Mutations in an antibody Fv designed against HspR

The target was HspR, a MerR family transcriptional regulator and heat shock protein from Armatimonadota.

Target sequence, possibly a single domain: MPHNENEPVYVISVAARLAGLPCWVLRVLDQEGIVVPRRTDSNRRLYSDSDIVTLARVRHLTEERGVNIAGVKVILELEQERVVEQERTESNQQNDLPIPRQD

Starting heavy (HC) and light (LC) chains, each numbered sequentially: VH: EVQLQQSGPELVKPGASVKISCKASGYTSTSPWMNWMKQSPEKSLEWIGEIDGGFVRPTDNQKFKAKATLTVDKSSSTAYMQLKSLTSEDSAVYYCARGDIEYWGQGTSVTVSS VL: DIVLTQSPASLAVSLGQRATISCRASESLNEEDGELFQWYQQKPGQPPKVLIYAVSKLESGVPARFSGSGSGTDFSLNIHPVEEDDIAMYFCQQYDEYSVTFGGGTKLEIK

A model of the two together, with the target as the first chain:
Amino acid sequence: MPHNENEPVYVISVAARLAGLPCWVLRVLDQEGIVVPRRTDSNRRLYSDSDIVTLARVRHLTEERGVNIAGVKVILELEQERVVEQERTESNQQNDLPIPRQD
Amino acid sequence: EVQLQQSGPELVKPGASVKISCKASGYTSTSPWMNWMKQSPEKSLEWIGEIDGGFVRPTDNQKFKAKATLTVDKSSSTAYMQLKSLTSEDSAVYYCARGDIEYWGQGTSVTVSS
Amino acid sequence: DIVLTQSPASLAVSLGQRATISCRASESLNEEDGELFQWYQQKPGQPPKVLIYAVSKLESGVPARFSGSGSGTDFSLNIHPVEEDDIAMYFCQQYDEYSVTFGGGTKLEIK
Repeated sequence: MPHNENEPVYVISVAARLAGLPCWVLRVLDQEGIVVPRRTDSNRRLYSDSDIVTLARVRHLTEERGVNIAGVKVILELEQERVVEQERTESNQQNDLPIPRQD
Repeated sequence: EVQLQQSGPELVKPGASVKISCKASGYTSTSPWMNWMKQSPEKSLEWIGEIDGGFVRPTDNQKFKAKATLTVDKSSSTAYMQLKSLTSEDSAVYYCARGDIEYWGQGTSVTVSS
Repeated sequence: DIVLTQSPASLAVSLGQRATISCRASESLNEEDGELFQWYQQKPGQPPKVLIYAVSKLESGVPARFSGSGSGTDFSLNIHPVEEDDIAMYFCQQYDEYSVTFGGGTKLEIK
């Protein structure tokens, strides 16, 4: 298949251009555990298409909504938890055991 | 597409201040992320600093800390650099640049005459 | 701060020949920062514009006769074949989390 959104393909300079963020911001986001890219054998950061989407989300939260970096981390963690709960709910439909979908 | 329009040339006396503007248009980001550079006649380009509203940069160029003040008016997509206590060594062309220093303004000539 | 030393300061090349411009960093750029190494072209009366980013990647619209290479402390810009449109100043630049620095520039002329 031609598409793999999780394949790490973009070096930091390219990822920064695609996401509309400064490169040093991408480094801060990695250091803070917010967007953690894969590393090459030479220790260079490689970002996936999925990482670019997350980086664009970070740009929106910080630049347009005024969310600080701690808030961005919490928001992204909560969004990931919702995705996991939706996938668990879909796979558990046979057991008729509802999983709470709380905010 | 991205265009950065800087204010016009300045001829000033030693000890004065100038404020250079850089108005951005044609880009897809609302962030007023902007870098500033100095190019003196016989010298290479020097980075002055970067202004961004969302994150704290670990350091700026200490050489220009007392010389330059960077500000942004987000509502007009205009960045400003104020240079103070001007001397003949400050005579240069000053550039704004956006992105990873990819899109450059046309330059603003500052001449400090005795 | 990392100092970038370009050589030569001035270079005269015949049309159709090869021009090579070197840029040496005072400290080895860490592997993360080597990808933020860029080359600029500046024609008289104009602002600089990016030719090469990420050491070796051509900016959109830049002719394939430009190429970049290097790592660590040693980087190069190569122009082959040199054309009349290439008369300009050329600068290298590095961007790390602490600073942005430029090389001193190289003036390319046609013999």

All structures and binding outcomes here were computed, and none was measured.

The first variant changed HC F to L at position 55 and HC D to A at position 100. Predicted binding was about the same, and the starting design remained the baseline. HC F55 had packed against the target's W24, V25, L29, T62 and I69, and the smaller leucine kept W24, T62 and I69, suggesting that an aromatic ring was dispensable here. HC position 100 only grazed the target in either form.

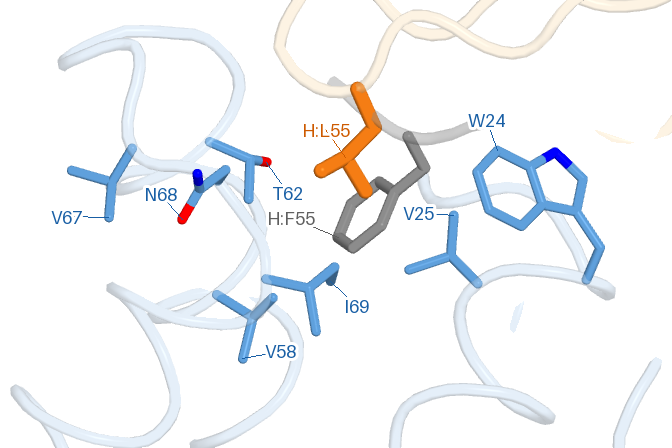
HC F to L at position 55 near target W24, T62 and I69, with the old side chain gray, the new one orange and target residues blue. Each close-up shows one of several predicted models, with close polar atoms joined by dashes; the discussion ignores those that don't recur across predictions.

Changing HC W to V at position 33 and HC V to W at position 56 gave a predicted loss. HC W33 had rested on the target's L21 and P22, a nonpolar surface that valine may be too short to cover, while HC V56 had only brushed target W24. The variant could not be placed reliably, so its contacts were unknown.

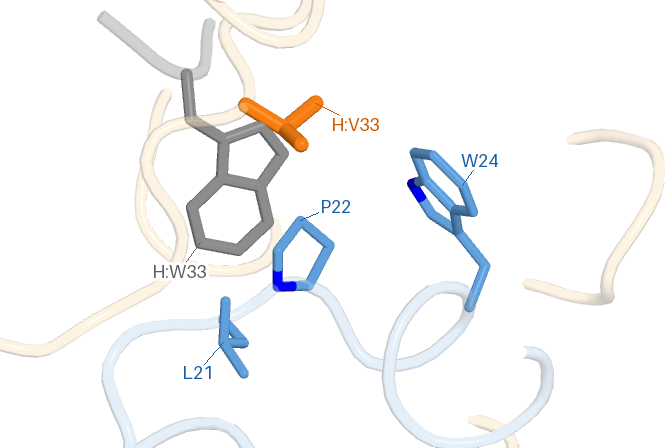
HC W to V at position 33, overlaid on the baseline pose, with target L21, P22 and W24.

LC E to Q at position 31, together with LC D to S at position 96, left predicted binding essentially unchanged. Glutamine preserved the hydrogen bond to the target's S42 but gave up the packing and backbone hydrogen bond with target R44. LC position 96 stayed at the fringe of target R27. Neither negative charge appeared essential.

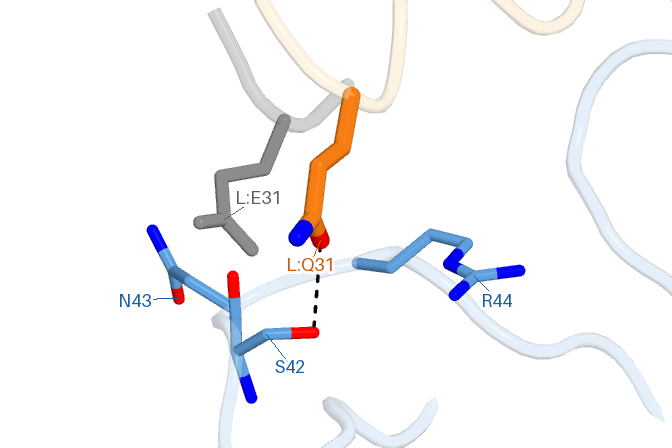
LC E to Q at position 31 beside target S42, N43 and R44.

With HC S to F at position 29 and HC S to K at position 31, predicted binding was weaker. HC S31 had packed and hydrogen-bonded against the target's E63, while HC S29 had no stable contact. Lysine could in principle pair with glutamate, but no dependable pose emerged to show that, or to explain the loss.

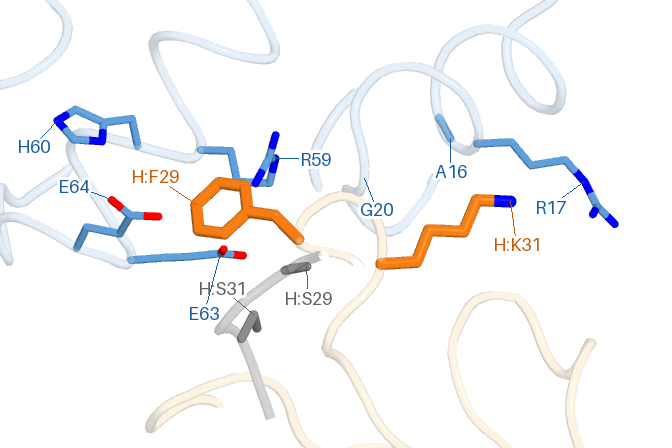
HC S to F at position 29 and S to K at position 31, overlaid on the baseline pose, near target R59, E63 and E64.

The next variant carried HC T to V at position 30 and HC R to Y at position 57, and the predicted effect was negative. HC T30 had lightly touched the target's E64, and HC R57 had lain against target W24. The mutations removed a hydroxyl and a flexible, positively charged side chain, but the pose was too uncertain to show which mattered.

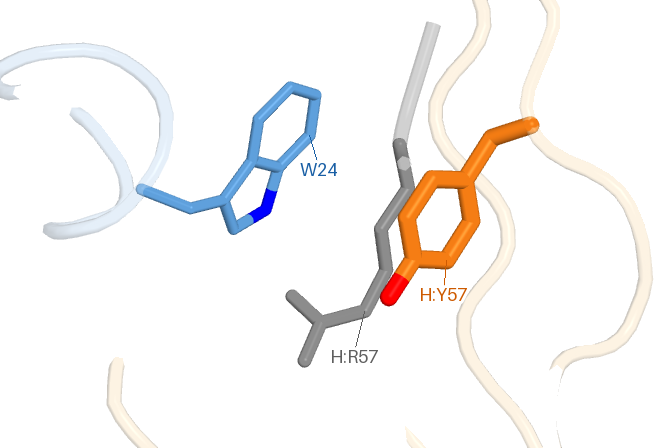
HC R to Y at position 57, overlaid on the baseline pose, beside target W24.

HC W to V at position 33, this time paired with LC L to M at position 36, was expected to hurt. LC L36 had packed on the target's S13 and C23, and the new contacts could not be established. Two losses sharing the valine suggested that HC W33 was valuable over target L21 and P22, although it was never changed alone.

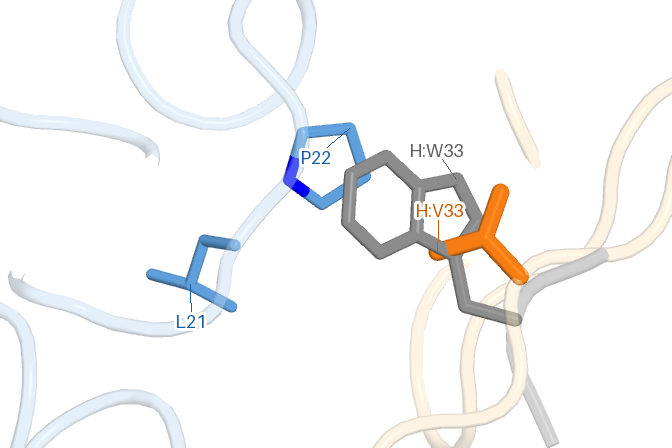
HC W to V at position 33 with target L21 and P22.

Mutating LC Y to D at position 95 and LC E to D at position 97 made little predicted difference. LC Y95 had packed on the target's W24, and LC E97 had skimmed target R27 and Q31. The pose was unreliable, so this was weak evidence that the tyrosine could be spared, and the baseline stayed.

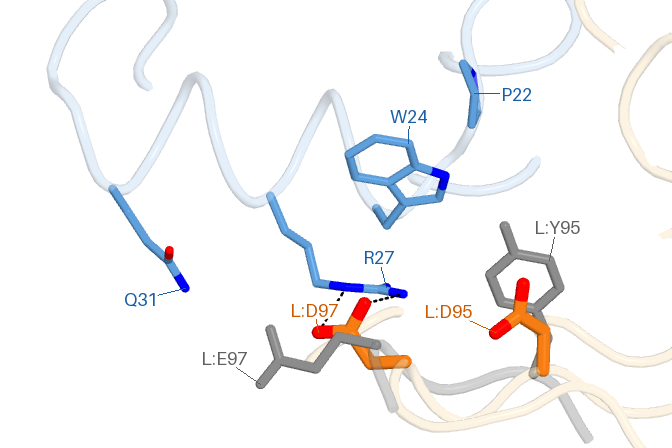
LC Y to D at position 95 and E to D at position 97 near target W24, R27 and Q31.

HC S to L at position 29 and HC D to W at position 52 produced a predicted gain. HC D52 had placed its negative charge close to the target's E63. Tryptophan removed that likely repulsion, hydrogen-bonded to E63 and packed against target L21, P22, V25, T62 and E63, while neighboring HC F55 lost much of its packing. HC position 29 had no stable contact before or after, so the tryptophan was the likelier cause, though it was not tested alone. Both mutations entered the baseline.

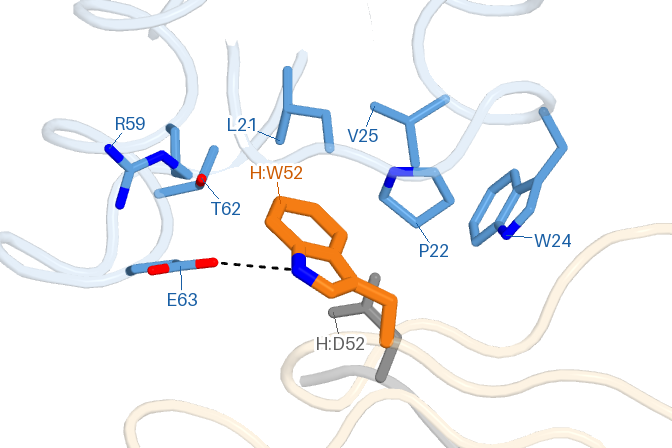
HC D to W at position 52 among target L21, P22, V25, T62 and E63.

Predicted binding was stronger after HC F to M at position 55 and LC E to L at position 35. HC F55 had by then only grazed the target's W24, whereas methionine packed on target W24 and I69, perhaps because a flexible chain fitted better beside HC W52. LC position 35 went from marginal contacts to none that persisted. The pose also shifted: HC T30 gained hydrogen bonds to the backbone of target E63 and E64, and LC E31 lost its hold on target S42 and R44. The credit could not be divided, and both mutations were carried forward.

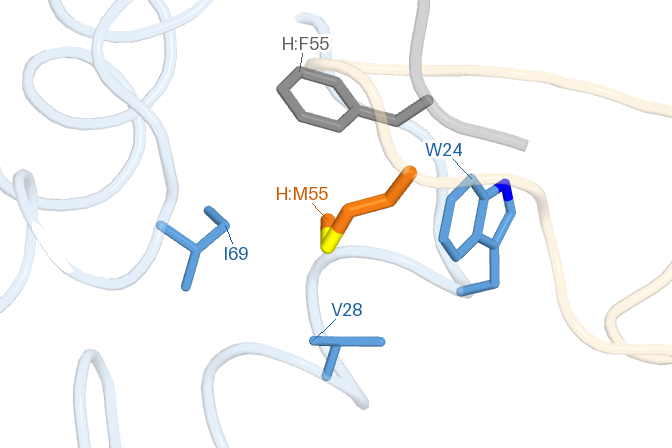
HC F to M at position 55 with target W24, V28 and I69.

A variant with HC R to I at position 57 and LC L to D at position 36 showed a large predicted loss. HC R57 had packed on the target's W24, and LC L36 had just reached target R17. Branched isoleucine may have been a poor substitute for the long arginine, but without a trustworthy pose the cause remained open.

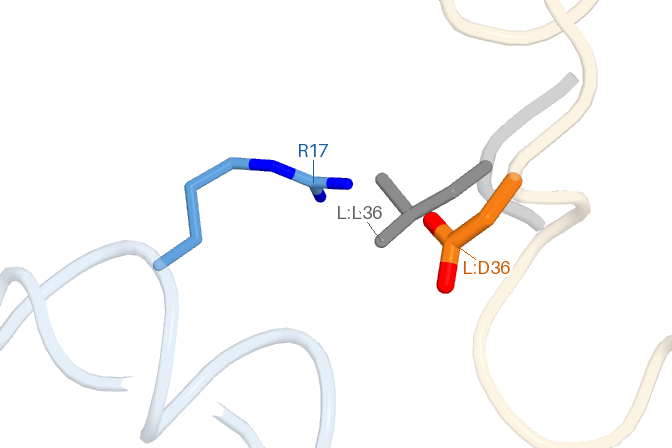
LC L to D at position 36, overlaid on the baseline pose, near target R17.

For HC R to K at position 57 with HC R to H at position 98, the predicted effect was positive. Lysine kept the packing on the target's W24 and retained a positive charge, which can interact favorably with an aromatic ring. HC position 98 had no lasting target contact in either form. LC Y95 gained a hydrogen bond to target W24, although the contacts did not reveal which mutation brought this about. This variant became the baseline.

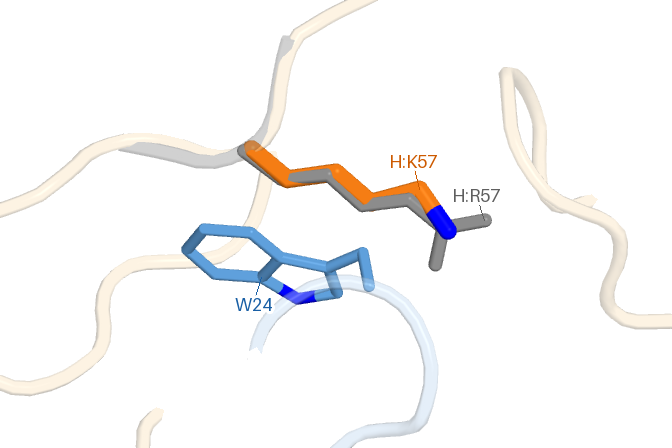
HC R to K at position 57 beside target W24.

HC K to Y at position 57 plus HC P to I at position 58 made predicted binding much weaker. Both original residues had packed on the target's W24. Tyrosine still did, but isoleucine did not, and LC Y53 lost its contact with target R17. Losing the lysine's charge or the proline's constraint on the loop could have been responsible.

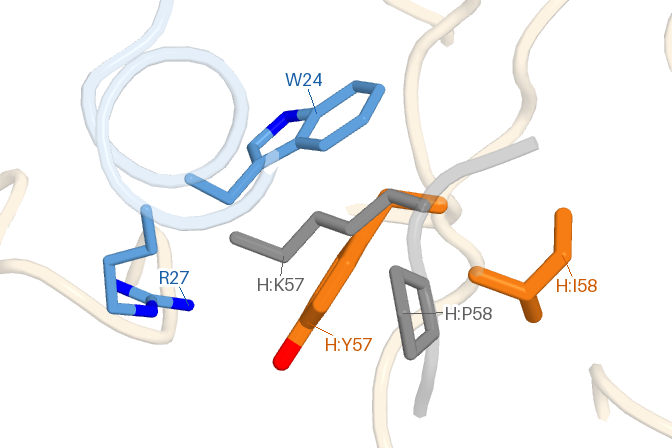
HC K to Y at position 57 and P to I at position 58 with target W24 and R27.

Changing HC G to L at position 53 and LC E to A at position 32 was expected to hurt considerably. Leucine packed on the target's T62, which glycine had scarcely reached. Alanine still packed on target R44, but the backbone hydrogen bond there disappeared, as did those from HC S31 to target E63 and LC Y95 to target W24. The added packing apparently did not make up for the disrupted bonds.

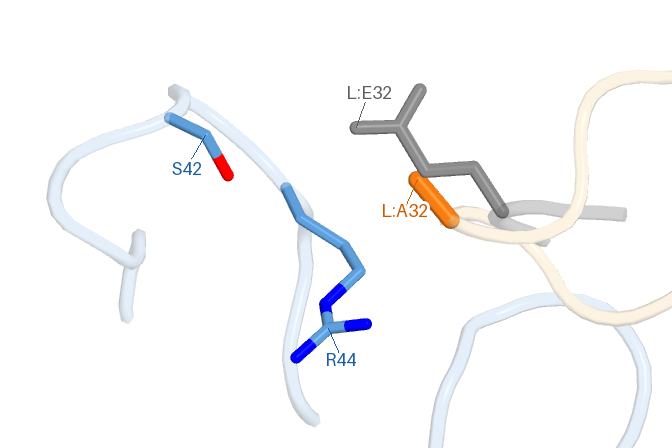
LC E to A at position 32 near target S42 and R44.

A predicted loss followed HC T to E at position 30 and LC D to E at position 33. HC T30 had hydrogen-bonded to the backbone of the target's E63 and E64 and packed on G66. LC D33 had packed on target I12 and formed backbone hydrogen bonds with S13. Both glutamates made only glancing contact, suggesting that these close approaches suited shorter side chains. HC E30 also brought negative charge toward an acidic patch.

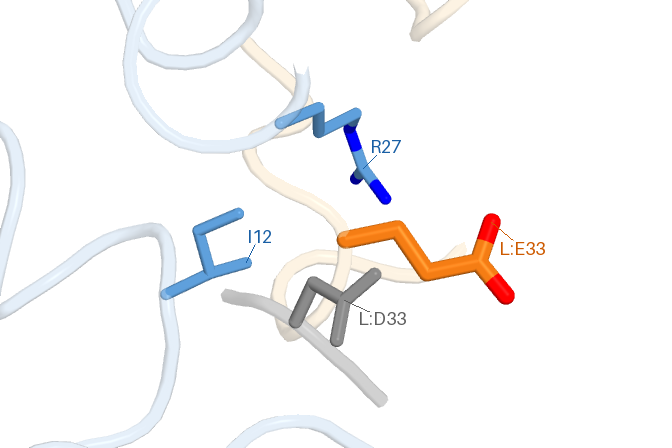
LC D to E at position 33 with target I12 and R27.

With HC W to H at position 52 and LC Y to I at position 53, the predicted effect was strongly negative. Histidine kept the hydrogen bond to the target's E63 and packed on P22, W24 and E63, but lost target L21, V25, T62 and I69. Isoleucine dropped the tyrosine's packing on target R17. The pose moved, and HC T30 and S31 lost their backbone hydrogen bonds to the target. The smaller ring probably covered too little of the nonpolar surface.

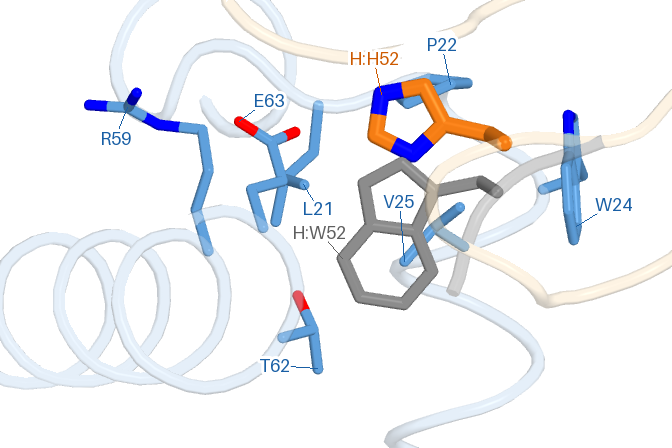
HC W to H at position 52 among target L21, P22, W24, V25, T62 and E63.

HC L to M at position 29 and LC G to R at position 34 led to a large predicted loss. The original residues had only brushed the target's E63 and S13, respectively, and neither replacement made stable contact. The pose shifted, breaking the backbone hydrogen bonds from HC T30 and S31 to the target despite new LC salt bridges to target R27 and R44. The effect may have been indirect, through loop shape.

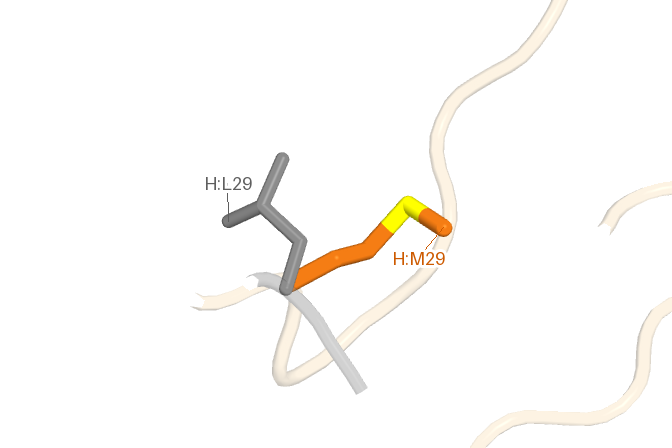
HC L to M at position 29, with the earlier binder overlaid on the new pose and no target residue near enough to draw.

Predicted binding was far weaker with HC E to W at position 50 and HC K to M at position 57. Both original residues had packed on the target's W24, and HC E50 had also hydrogen-bonded to it. Tryptophan could not accept that bond as glutamate did, and methionine lacked lysine's charge, but no reliable pose was available to check either explanation.

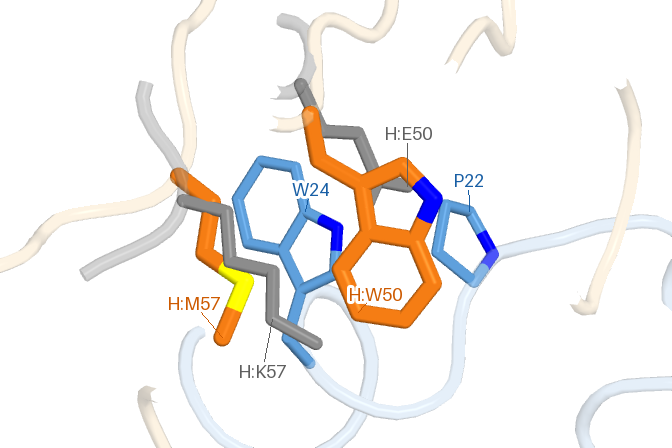
HC E to W at position 50 and K to M at position 57 near target P22 and W24.

Mutating HC W to N at position 52 and LC Y to V at position 95 gave a large predicted loss. Asparagine merely grazed the target's T62, giving up the tryptophan's broad packing and its hydrogen bond to target E63. Valine lost both the packing and the hydrogen bond to target W24. New packing by HC W33 on target W24 and V25 apparently did not compensate.

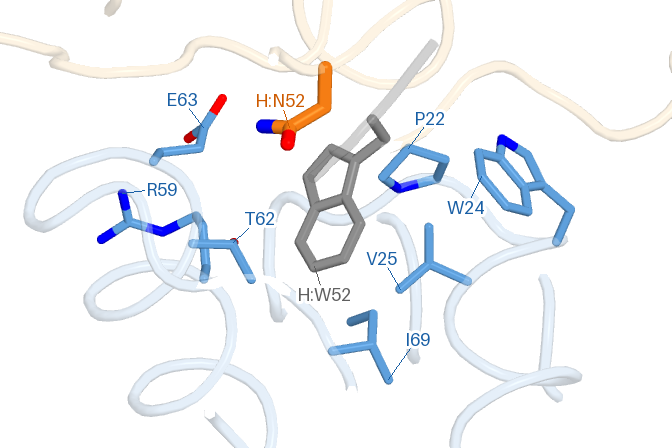
HC W to N at position 52 near target W24, V25, T62, E63 and I69.

The best design overall was the baseline carrying HC L29, W52, M55, K57 and H98 and LC L35. Its predicted binding was much stronger than the starting design's, and its interface was modelled with confidence.

Final sequences: VH: EVQLQQSGPELVKPGASVKISCKASGYTLTSPWMNWMKQSPEKSLEWIGEIWGGMVKPTDNQKFKAKATLTVDKSSSTAYMQLKSLTSEDSAVYYCAHGDIEYWGQGTSVTVSS VL: DIVLTQSPASLAVSLGQRATISCRASESLNEEDGLLFQWYQQKPGQPPKVLIYAVSKLESGVPARFSGSGSGTDFSLNIHPVEEDDIAMYFCQQYDEYSVTFGGGTKLEIK

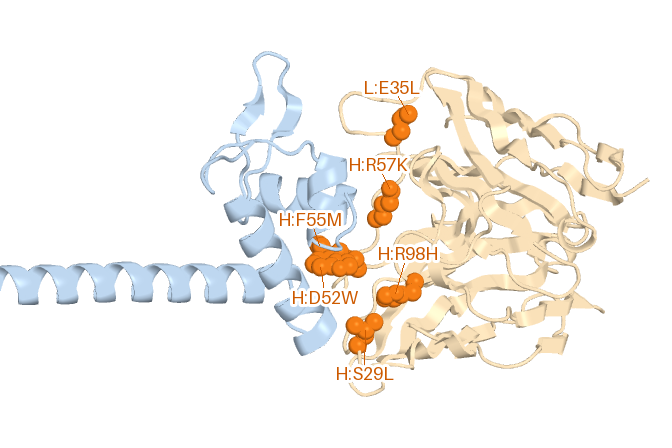
The final complex, with the target pale blue, the binder pale orange and side chains differing from the start as orange spheres.

Although mutations were always tested in pairs, the predictions favored broad coverage of the target's nonpolar surface around L21, P22, W24, V25 and I69. This came from tryptophans at HC positions 33 and 52 and a flexible hydrophobic residue at HC position 55. Target W24 was best surrounded by a hydrogen-bond acceptor at HC position 50, a long positive side chain at HC position 57, HC P58 and, less certainly, LC Y95.

At the edges, the predictions favored short polar residues at HC positions 30 and 31 against the backbone of target E63 and E64, and LC D33 against target I12 and S13. They also favored keeping LC E32 on target R44 and LC Y53 on target R17. They argued against acidic residues near target E63, smaller replacements for either tryptophan, uncharged residues at HC position 57, and bulky substitutes for the loop glycines HC G53 and LC G34.